Reworking a minibinder against an Ig-like domain-containing protein

The target is an Ig-like domain-containing protein: MAKTAKQRKRSMAGFVGANGGTPLAPENSAAPEVTGTAQVGEELTASAGTWTGRPAPSLSYQWNRDGEPISGATANTYEPIEDDVGSPLTVTVTAANWSGTAAETSDPTANVAAAA

The starting binder is: SLKEIEELIEKIHKLVDEAIKAVKNGKDVEKVIKDFKKNIKKTAKEIEKKMKEYYAENAGDPKVRLAAPAAVPLYPKAVEKNAKEVVEELKKLQ

The two are predicted to dock like this:
Amino acid sequence: MAKTAKQRKRSMAGFVGANGGTPLAPENSAAPEVTGTAQVGEELTASAGTWTGRPAPSLSYQWNRDGEPISGATANTYEPIEDDVGSPLTVTVTAANWSGTAAETSDPTANVAAAA
Amino acid sequence: SLKEIEELIEKIHKLVDEAIKAVKNGKDVEKVIKDFKKNIKKTAKEIEKKMKEYYAENAGDPKVRLAAPAAVPLYPKAVEKNAKEVVEELKKLQ
């Protein structure tokens, strides 16, 4: 008889180990970007960029002050604080699936301006 | 080392293939899932440990230092997500 529905779902599950659906570690094909005004009190937004991978990777964010991670700044948005004044900001996006991880860091913002 | 991490990742892929094959060969799905979850969790913990060691040994490289805060905690979560997807497919193979 025709193969059962269980066997057809086998080919979907094969995306992690089959020839046509081999696992693929995350890779970046377009860098993350920061938008918004680099100024105390103004919200910045990170775009994640473009990522390949099989299965589709999970993403996370880390905002950085002058190339150093800002503790706890892990949302896709960030509101600069007084400690940021005079420093450029970047965001690092990390992608992961069970085949690996990859990370890419945005171009820097302008140096953060004081509150208006 | 990166080679040790790559070998453990390949082990994850083999564990998935073995679980799918076992269910297709008529093994008890609940037992296969239980063993799969156990082995995946163990291997993912080994990878997390090796990643922590790698990032600590290579912290002088800015790319490594910037990646480490996110990569180490994200990887186990990604494995858990991918493993849940496989478990759901295994249940449907029964």

All structures and binding changes here come from computer predictions, and none was measured in the lab.

What happens when the binder's Glu7 goes to Lys, Ala83 to Met and Lys84 to Asp? Binding is predicted to strengthen, and this becomes the baseline. Met83, on helix 3, only grazes the target's Trp98, as alanine did. The other two positions make no lasting contact, so the contacts leave the gain unexplained.

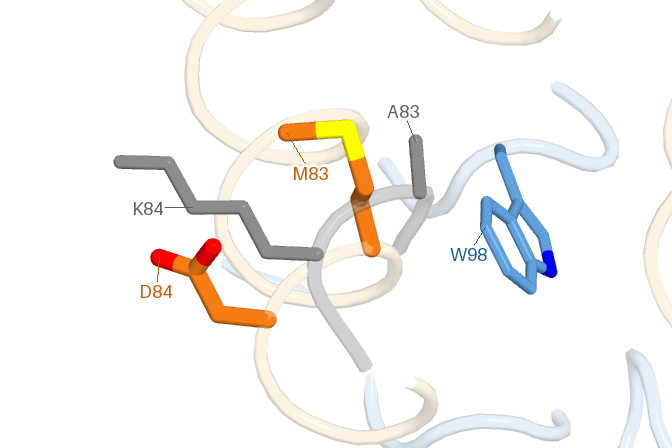
Ala83 to Met and Lys84 to Asp near the target's Trp98, with old side chains gray, new ones orange and target residues blue. Each close-up shows one of several predicted models, with close polar atoms joined by dashes; some don't hold up in repeat predictions, and the text doesn't count them.

How does the binder fare with Ile12 to Trp, Lys81 to Leu and Glu89 to Asn? The modelled interaction gets much weaker, with no reliable placement on the target, so the baseline stays. Ile12, on helix 1, had rested against the target's Trp98, where a bulky ring may not fit. Glu89 had hydrogen-bonded to the backbone of the target's Gly17, and Lys81 had brushed its Ala56 and Ser58.

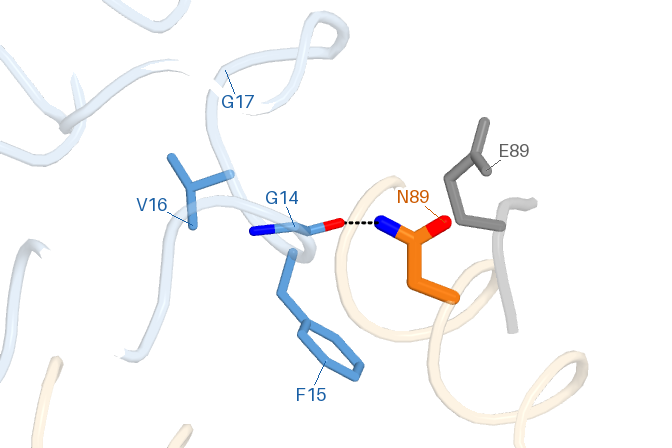
Glu89 to Asn beside the target's Phe15, Val16 and Gly17.

What about Lys21 to Glu, Val64 to Leu and Lys92 to Arg? This step is superior by the score, and all three changes are kept. None of these positions holds a steady contact before or after. Leucine suits a helix better than valine, but that is only a possible explanation.

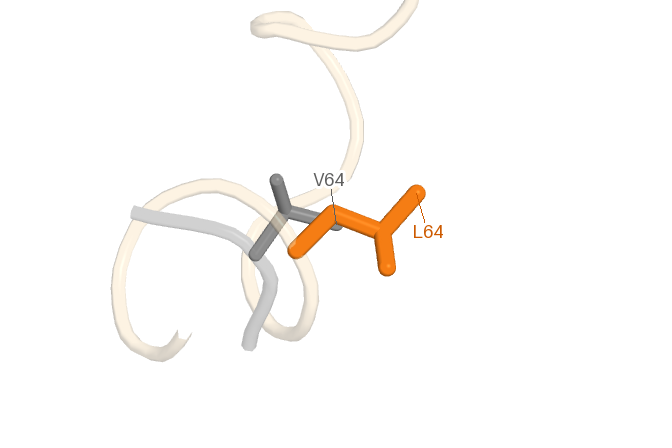
Val64 to Leu, with no target residue near enough to draw.

What follows from His13 to Arg, Tyr55 to Glu, Ala67 to Met and Val79 to Glu? The step is predicted to impair binding severely and is discarded. No dependable complex emerges. His13 had hydrogen-bonded to the target's Ser99 and lain against its Ala13 and Pro23, while positions 55 and 67 made only glancing contact. Val79 had packed against the target's Trp98, and burying a charge there could be costly.

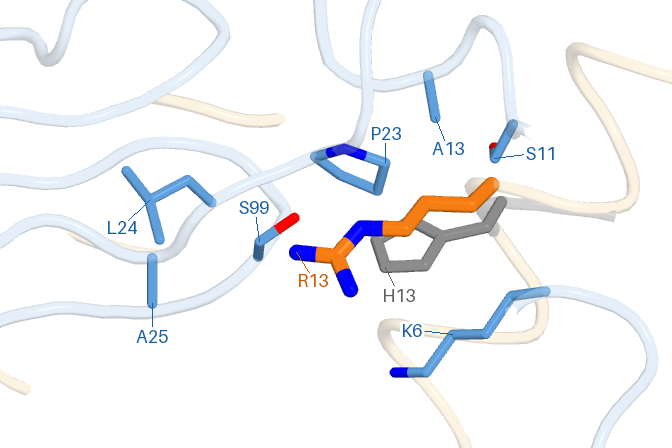
His13 to Arg, overlaid on the baseline's pose, near the target's Ala13, Pro23 and Ser99.

And Ala70 to Asp, Lys81 to Thr and Val86 to Met? Predicted binding weakens sharply, and the baseline stands. Asp70 still meets the target's Thr94, but puts a charge where a methyl group sat. Thr81 skims the target's Ser58, and Met86 reaches its Phe15 as well as Trp98. The binder shifts, and helix 1 loses contact with the target's Ala13 and a hydrogen bond to its Ser11.

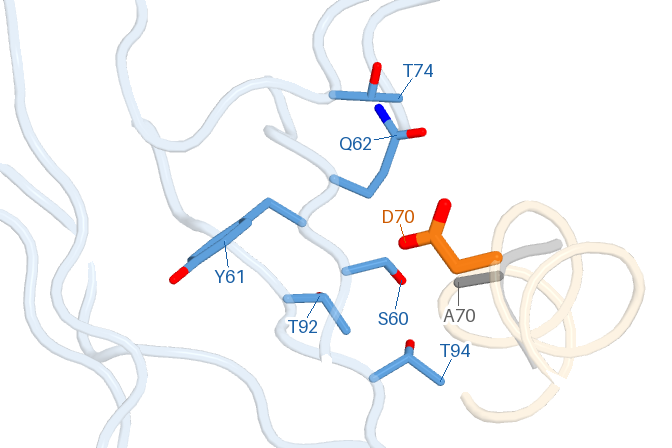
Ala70 to Asp among the target's Ser60, Gln62 and Thr94.

Next, what do Ile9 to Val, Tyr55 to Lys, Tyr75 to Phe and Val79 to Ile do? The result is far inferior by the score and is dropped. Without a hydroxyl, Phe75 still packs against the target's Trp98 but cannot hydrogen-bond to its backbone, a plausible cost. Val9 and Ile79 keep their partners, while Lys55 loses a light touch on the target's Thr101. The binder moves, again leaving the target's Ser11 and Ala13.

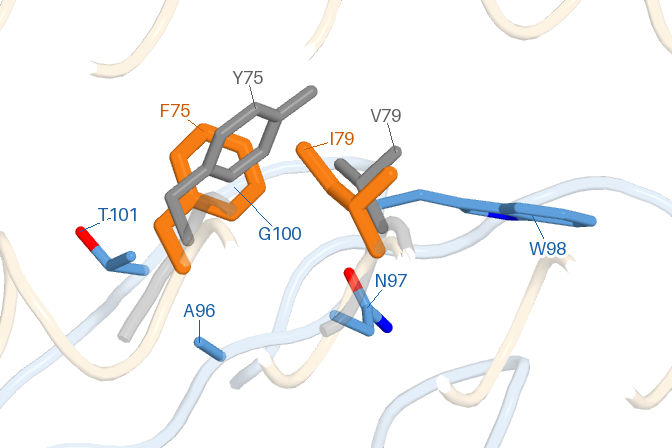
Tyr75 to Phe and Val79 to Ile around the target's Asn97, Trp98 and Thr101.

How do Met51 to Phe, Tyr55 to Trp and Ala70 to Val turn out? They are predicted to be very damaging, so the baseline holds. On helix 2, Trp55 still brushes the target's Thr101, but Phe51 no longer does. Val70 adds the target's Ser60 and Gln62 to its Thr94 contact, yet helix 1 loses contacts with the target's Ser11 and Ala13. Extra bulk at position 70 may disturb how the binder sits.

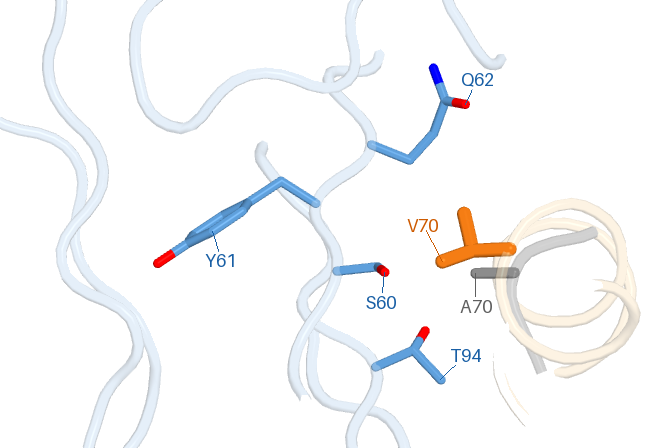
Ala70 to Val beside the target's Ser60, Gln62 and Thr94.

What comes of Ile9 to Leu, Ala70 to Arg and Glu89 to Val? The modelled interaction gets far weaker, and none is kept. Arg70 trades the target's Thr94 for its Ser60, Gln62 and Thr74, even hydrogen-bonding to that serine. Leu9 stays on the target's Ser99, but Val89 leaves its Gly17 and His13 leaves its Ala13. Every larger residue tried at position 70 has accompanied a steep predicted loss, suggesting that small suits this spot.

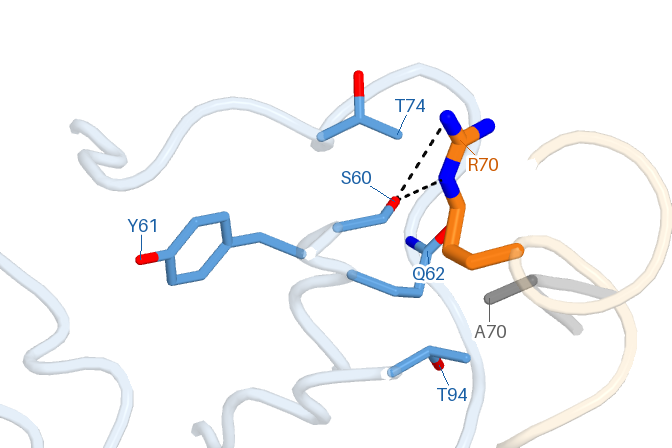
Ala70 to Arg near the target's Ser60, Gln62, Thr74 and Thr94.

What if Glu10 goes to Tyr, Leu74 to Tyr and Val86 to Ile? This is predicted to weaken binding and is set aside. Leu74 had nestled across the target's strands, from Ser58 to Ser60 and Thr94 to Ala96. The flat tyrosine ring keeps only Ser60 and Thr94 there, suggesting a poorer fit. Tyr10 gains the target's Pro23 and Ile86 its Phe15, but the binder shifts and His13 loses its hydrogen bond.

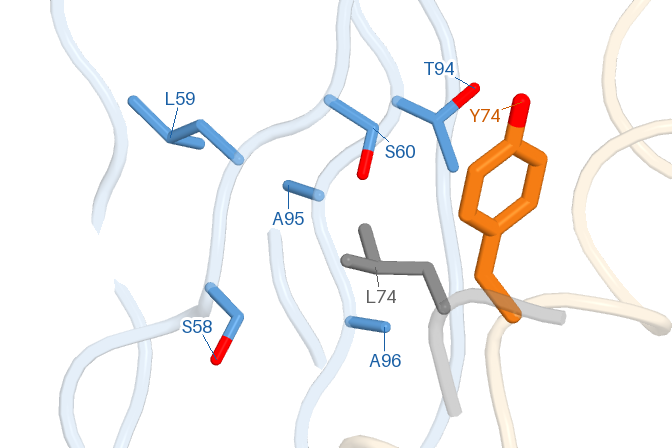
Leu74 to Tyr over the target's Ser58 to Ser60 and Thr94 to Ala96.

How about Glu10 to Gly, Leu74 to Lys and Asn82 to Gln? Predicted binding is greatly impaired, with no trustworthy pose, and the baseline remains. Lysine brings a charge to the patch that leucine covered. Asn82 had packed against the target's Pro55 and Trp98 and hydrogen-bonded to the latter's backbone. Position 10 had no steady contact, though glycine could loosen helix 1.

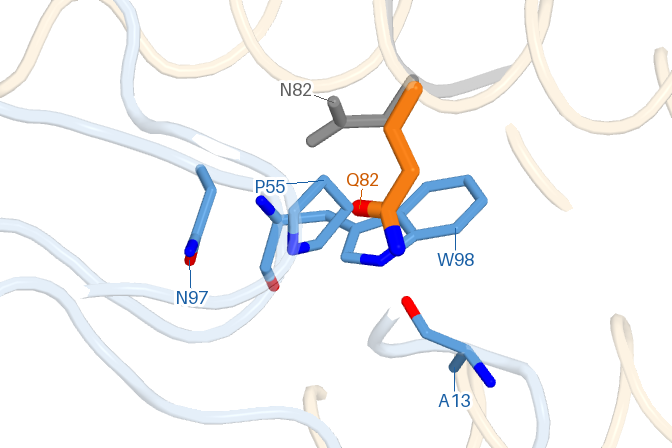
Asn82 to Gln, overlaid on the baseline's pose, near the target's Pro55, Asn97 and Trp98.

What is the effect of Leu2 to Glu, Glu6 to Lys, Gly60 to Ser and Pro76 to Lys? The step is predicted to be advantageous and becomes the baseline. None of the four steadily touches the target. Elsewhere, Tyr55 gains a hydrogen bond to the target's Thr101 and Tyr75 reaches its Asn97, while Ala71 and Glu85 give up contacts. Removing a proline from helix 3 may help indirectly, though that change is not tested alone.

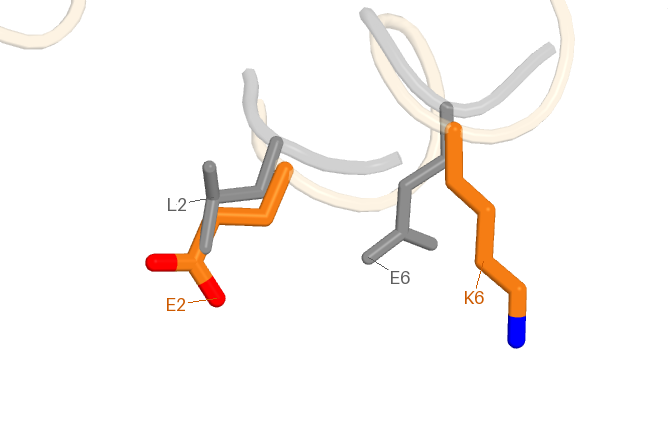
Leu2 to Glu and Glu6 to Lys, with no target residue within drawing range.

Where do Ala78 to Leu, Lys81 to Tyr and Met83 to Glu lead? The variant is much inferior by the score and goes no further. The prediction cannot settle on a pose. Ala78 had sat against the target's Ala96 and Asn97, where leucine may lack room. The other two positions made only faint contacts.

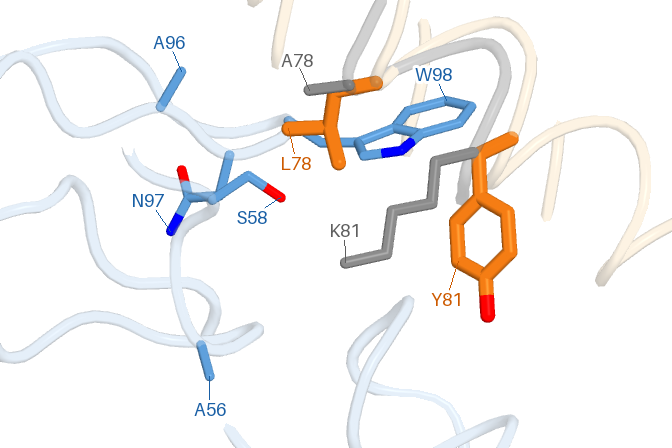
Ala78 to Leu and Lys81 to Tyr near the target's Ala56, Ser58, Ala96 and Asn97.

What do His13 to Phe, Val16 to Glu and Tyr75 to Trp bring? They are predicted to weaken binding greatly and are not kept. Phe13 cannot make histidine's hydrogen bond to the target's Ser99. Val16 had packed against the target's Met12, Ala13 and Trp98, whereas the charged Glu16 merely skims its Arg10 and Trp98. Trp75 keeps a backbone hydrogen bond but loses the target's Asn97 and Thr101, and the binder shifts.

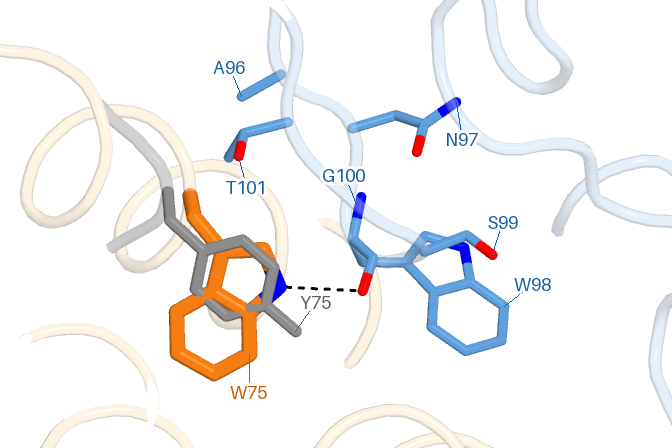
Tyr75 to Trp beside the target's Asn97, Trp98 and Thr101.

And if Asn82 goes to Gln, Met83 to Pro and Val87 to Ile? The modelled interaction gets markedly weaker, leaving the baseline in place. Gln82 preserves asparagine's contacts, Pro83 presses on the target's Trp98, and Ile87 stays clear. Proline may distort helix 3, which would fit Ala78 losing the target's Ala96. His13 and Phe36 also lose contacts.

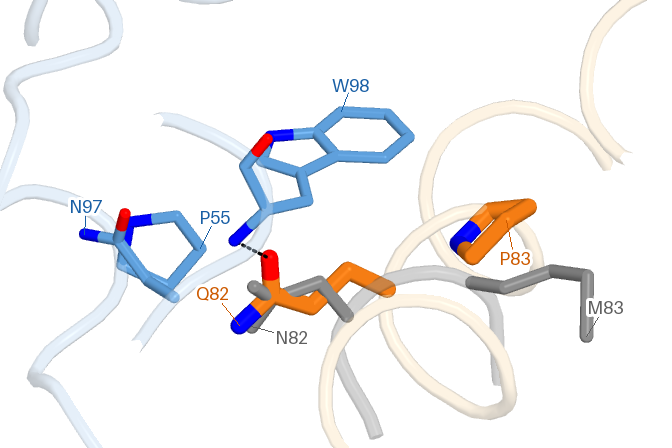
Asn82 to Gln and Met83 to Pro near the target's Pro55, Asn97 and Trp98.

What happens with Phe36 to Trp, Met83 to Lys and Glu89 to Asp? This step is predicted to impair binding, so it is dropped. Positions 36 and 83 meet the target's Trp98 much as before. Glu89 had packed against the target's Val16, but the shorter Asp89 only brushes that residue and its neighbor Phe15, so lost reach may contribute.

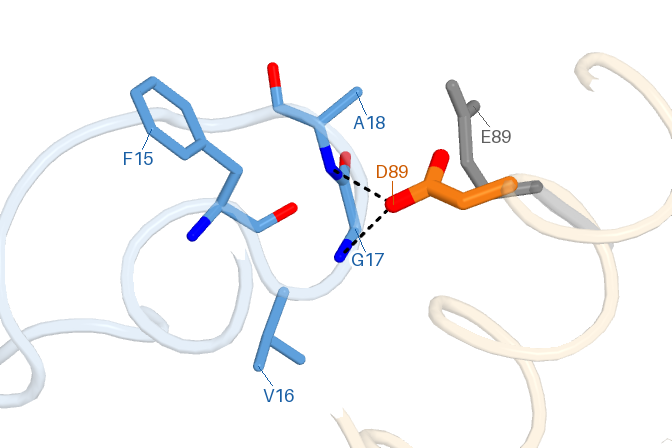
Glu89 to Asp beside the target's Phe15, Val16 and Gly17.

How do His13 to Arg, Leu74 to Ala and Val86 to Ile compare? They are inferior by the score, and the baseline stays. Arg13 keeps the target's Pro23 but loses its Ala13 and Ser99. Ala74 seems too small to cover leucine's patch, only grazing the target's strands. Ile86 again adds the target's Phe15, while the binder shifts and Tyr55 loses its hydrogen bond.

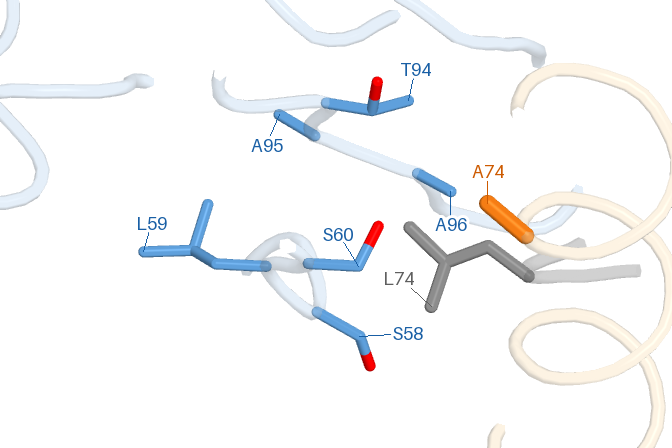
Leu74 to Ala over the target's Ser58 to Ser60 and Thr94 to Ala96.

What about Lys63 to Tyr, Leu74 to Trp and Lys81 to Trp? The step is predicted to be highly damaging and is discarded. No credible pose is found. Both lysines had only skimmed the target, Lys63 at its Glu104. With tyrosine, lysine, alanine and now tryptophan at position 74 all in poorer variants, leucine's size and nonpolar shape look best matched.

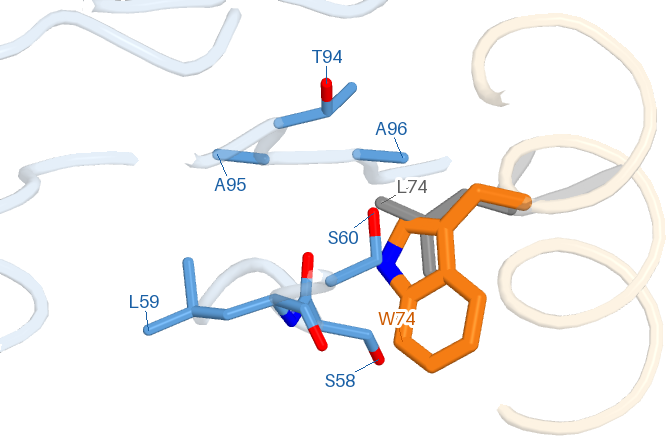
Leu74 to Trp over the target's Ser58 to Ser60 and Thr94 to Ala96.

The best design, predicted to bind far better than the start and with a confidently modelled interface, is: SEKEIKKLIEKIHKLVDEAIEAVKNGKDVEKVIKDFKKNIKKTAKEIEKKMKEYYAENASDPKLRLAAPAAVPLYKKAVEKNMDEVVEELKRLQ

It carries Glu2, Lys6, Lys7, Glu21, Ser60, Leu64, Lys76, Met83, Asp84 and Arg92. Of these, only Met83 even grazes the target.

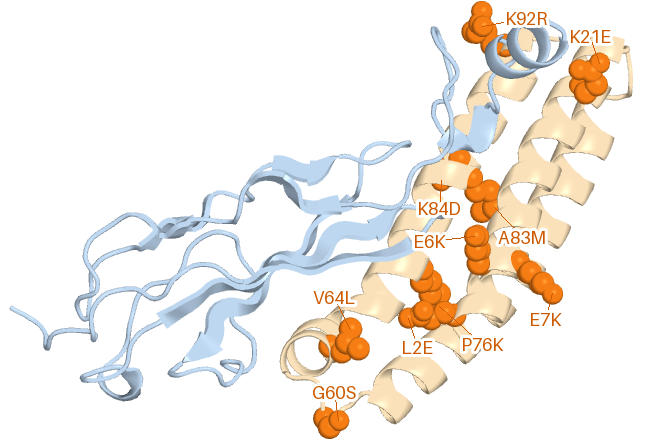
The whole final complex, with the target pale blue, the binder pale orange and side chains that differ from the start as orange spheres.

The predictions favor surrounding the target's Trp98 with the binder's nonpolar Ile12, Val16, Phe36, Val79 and Val86, while Tyr75 and Asn82 hydrogen-bond to that tryptophan's backbone. On the target's strands, they favor a medium aliphatic Leu74 flanked by small Ala70 and Ala78. Polar anchors complete the interface: His13 to the target's Ser99, Asp17 to its Ser11 and Met12 backbone, and Tyr55 to its Thr101.

They disfavor charges in the nonpolar contacts, extra bulk at binder positions 70, 74 and 78, proline within helix 3, and replacing Lys81 or Glu89. Because changes always came in groups, these preferences are inferences. The predicted gains all come from keeping the central contact residues and changing positions around them.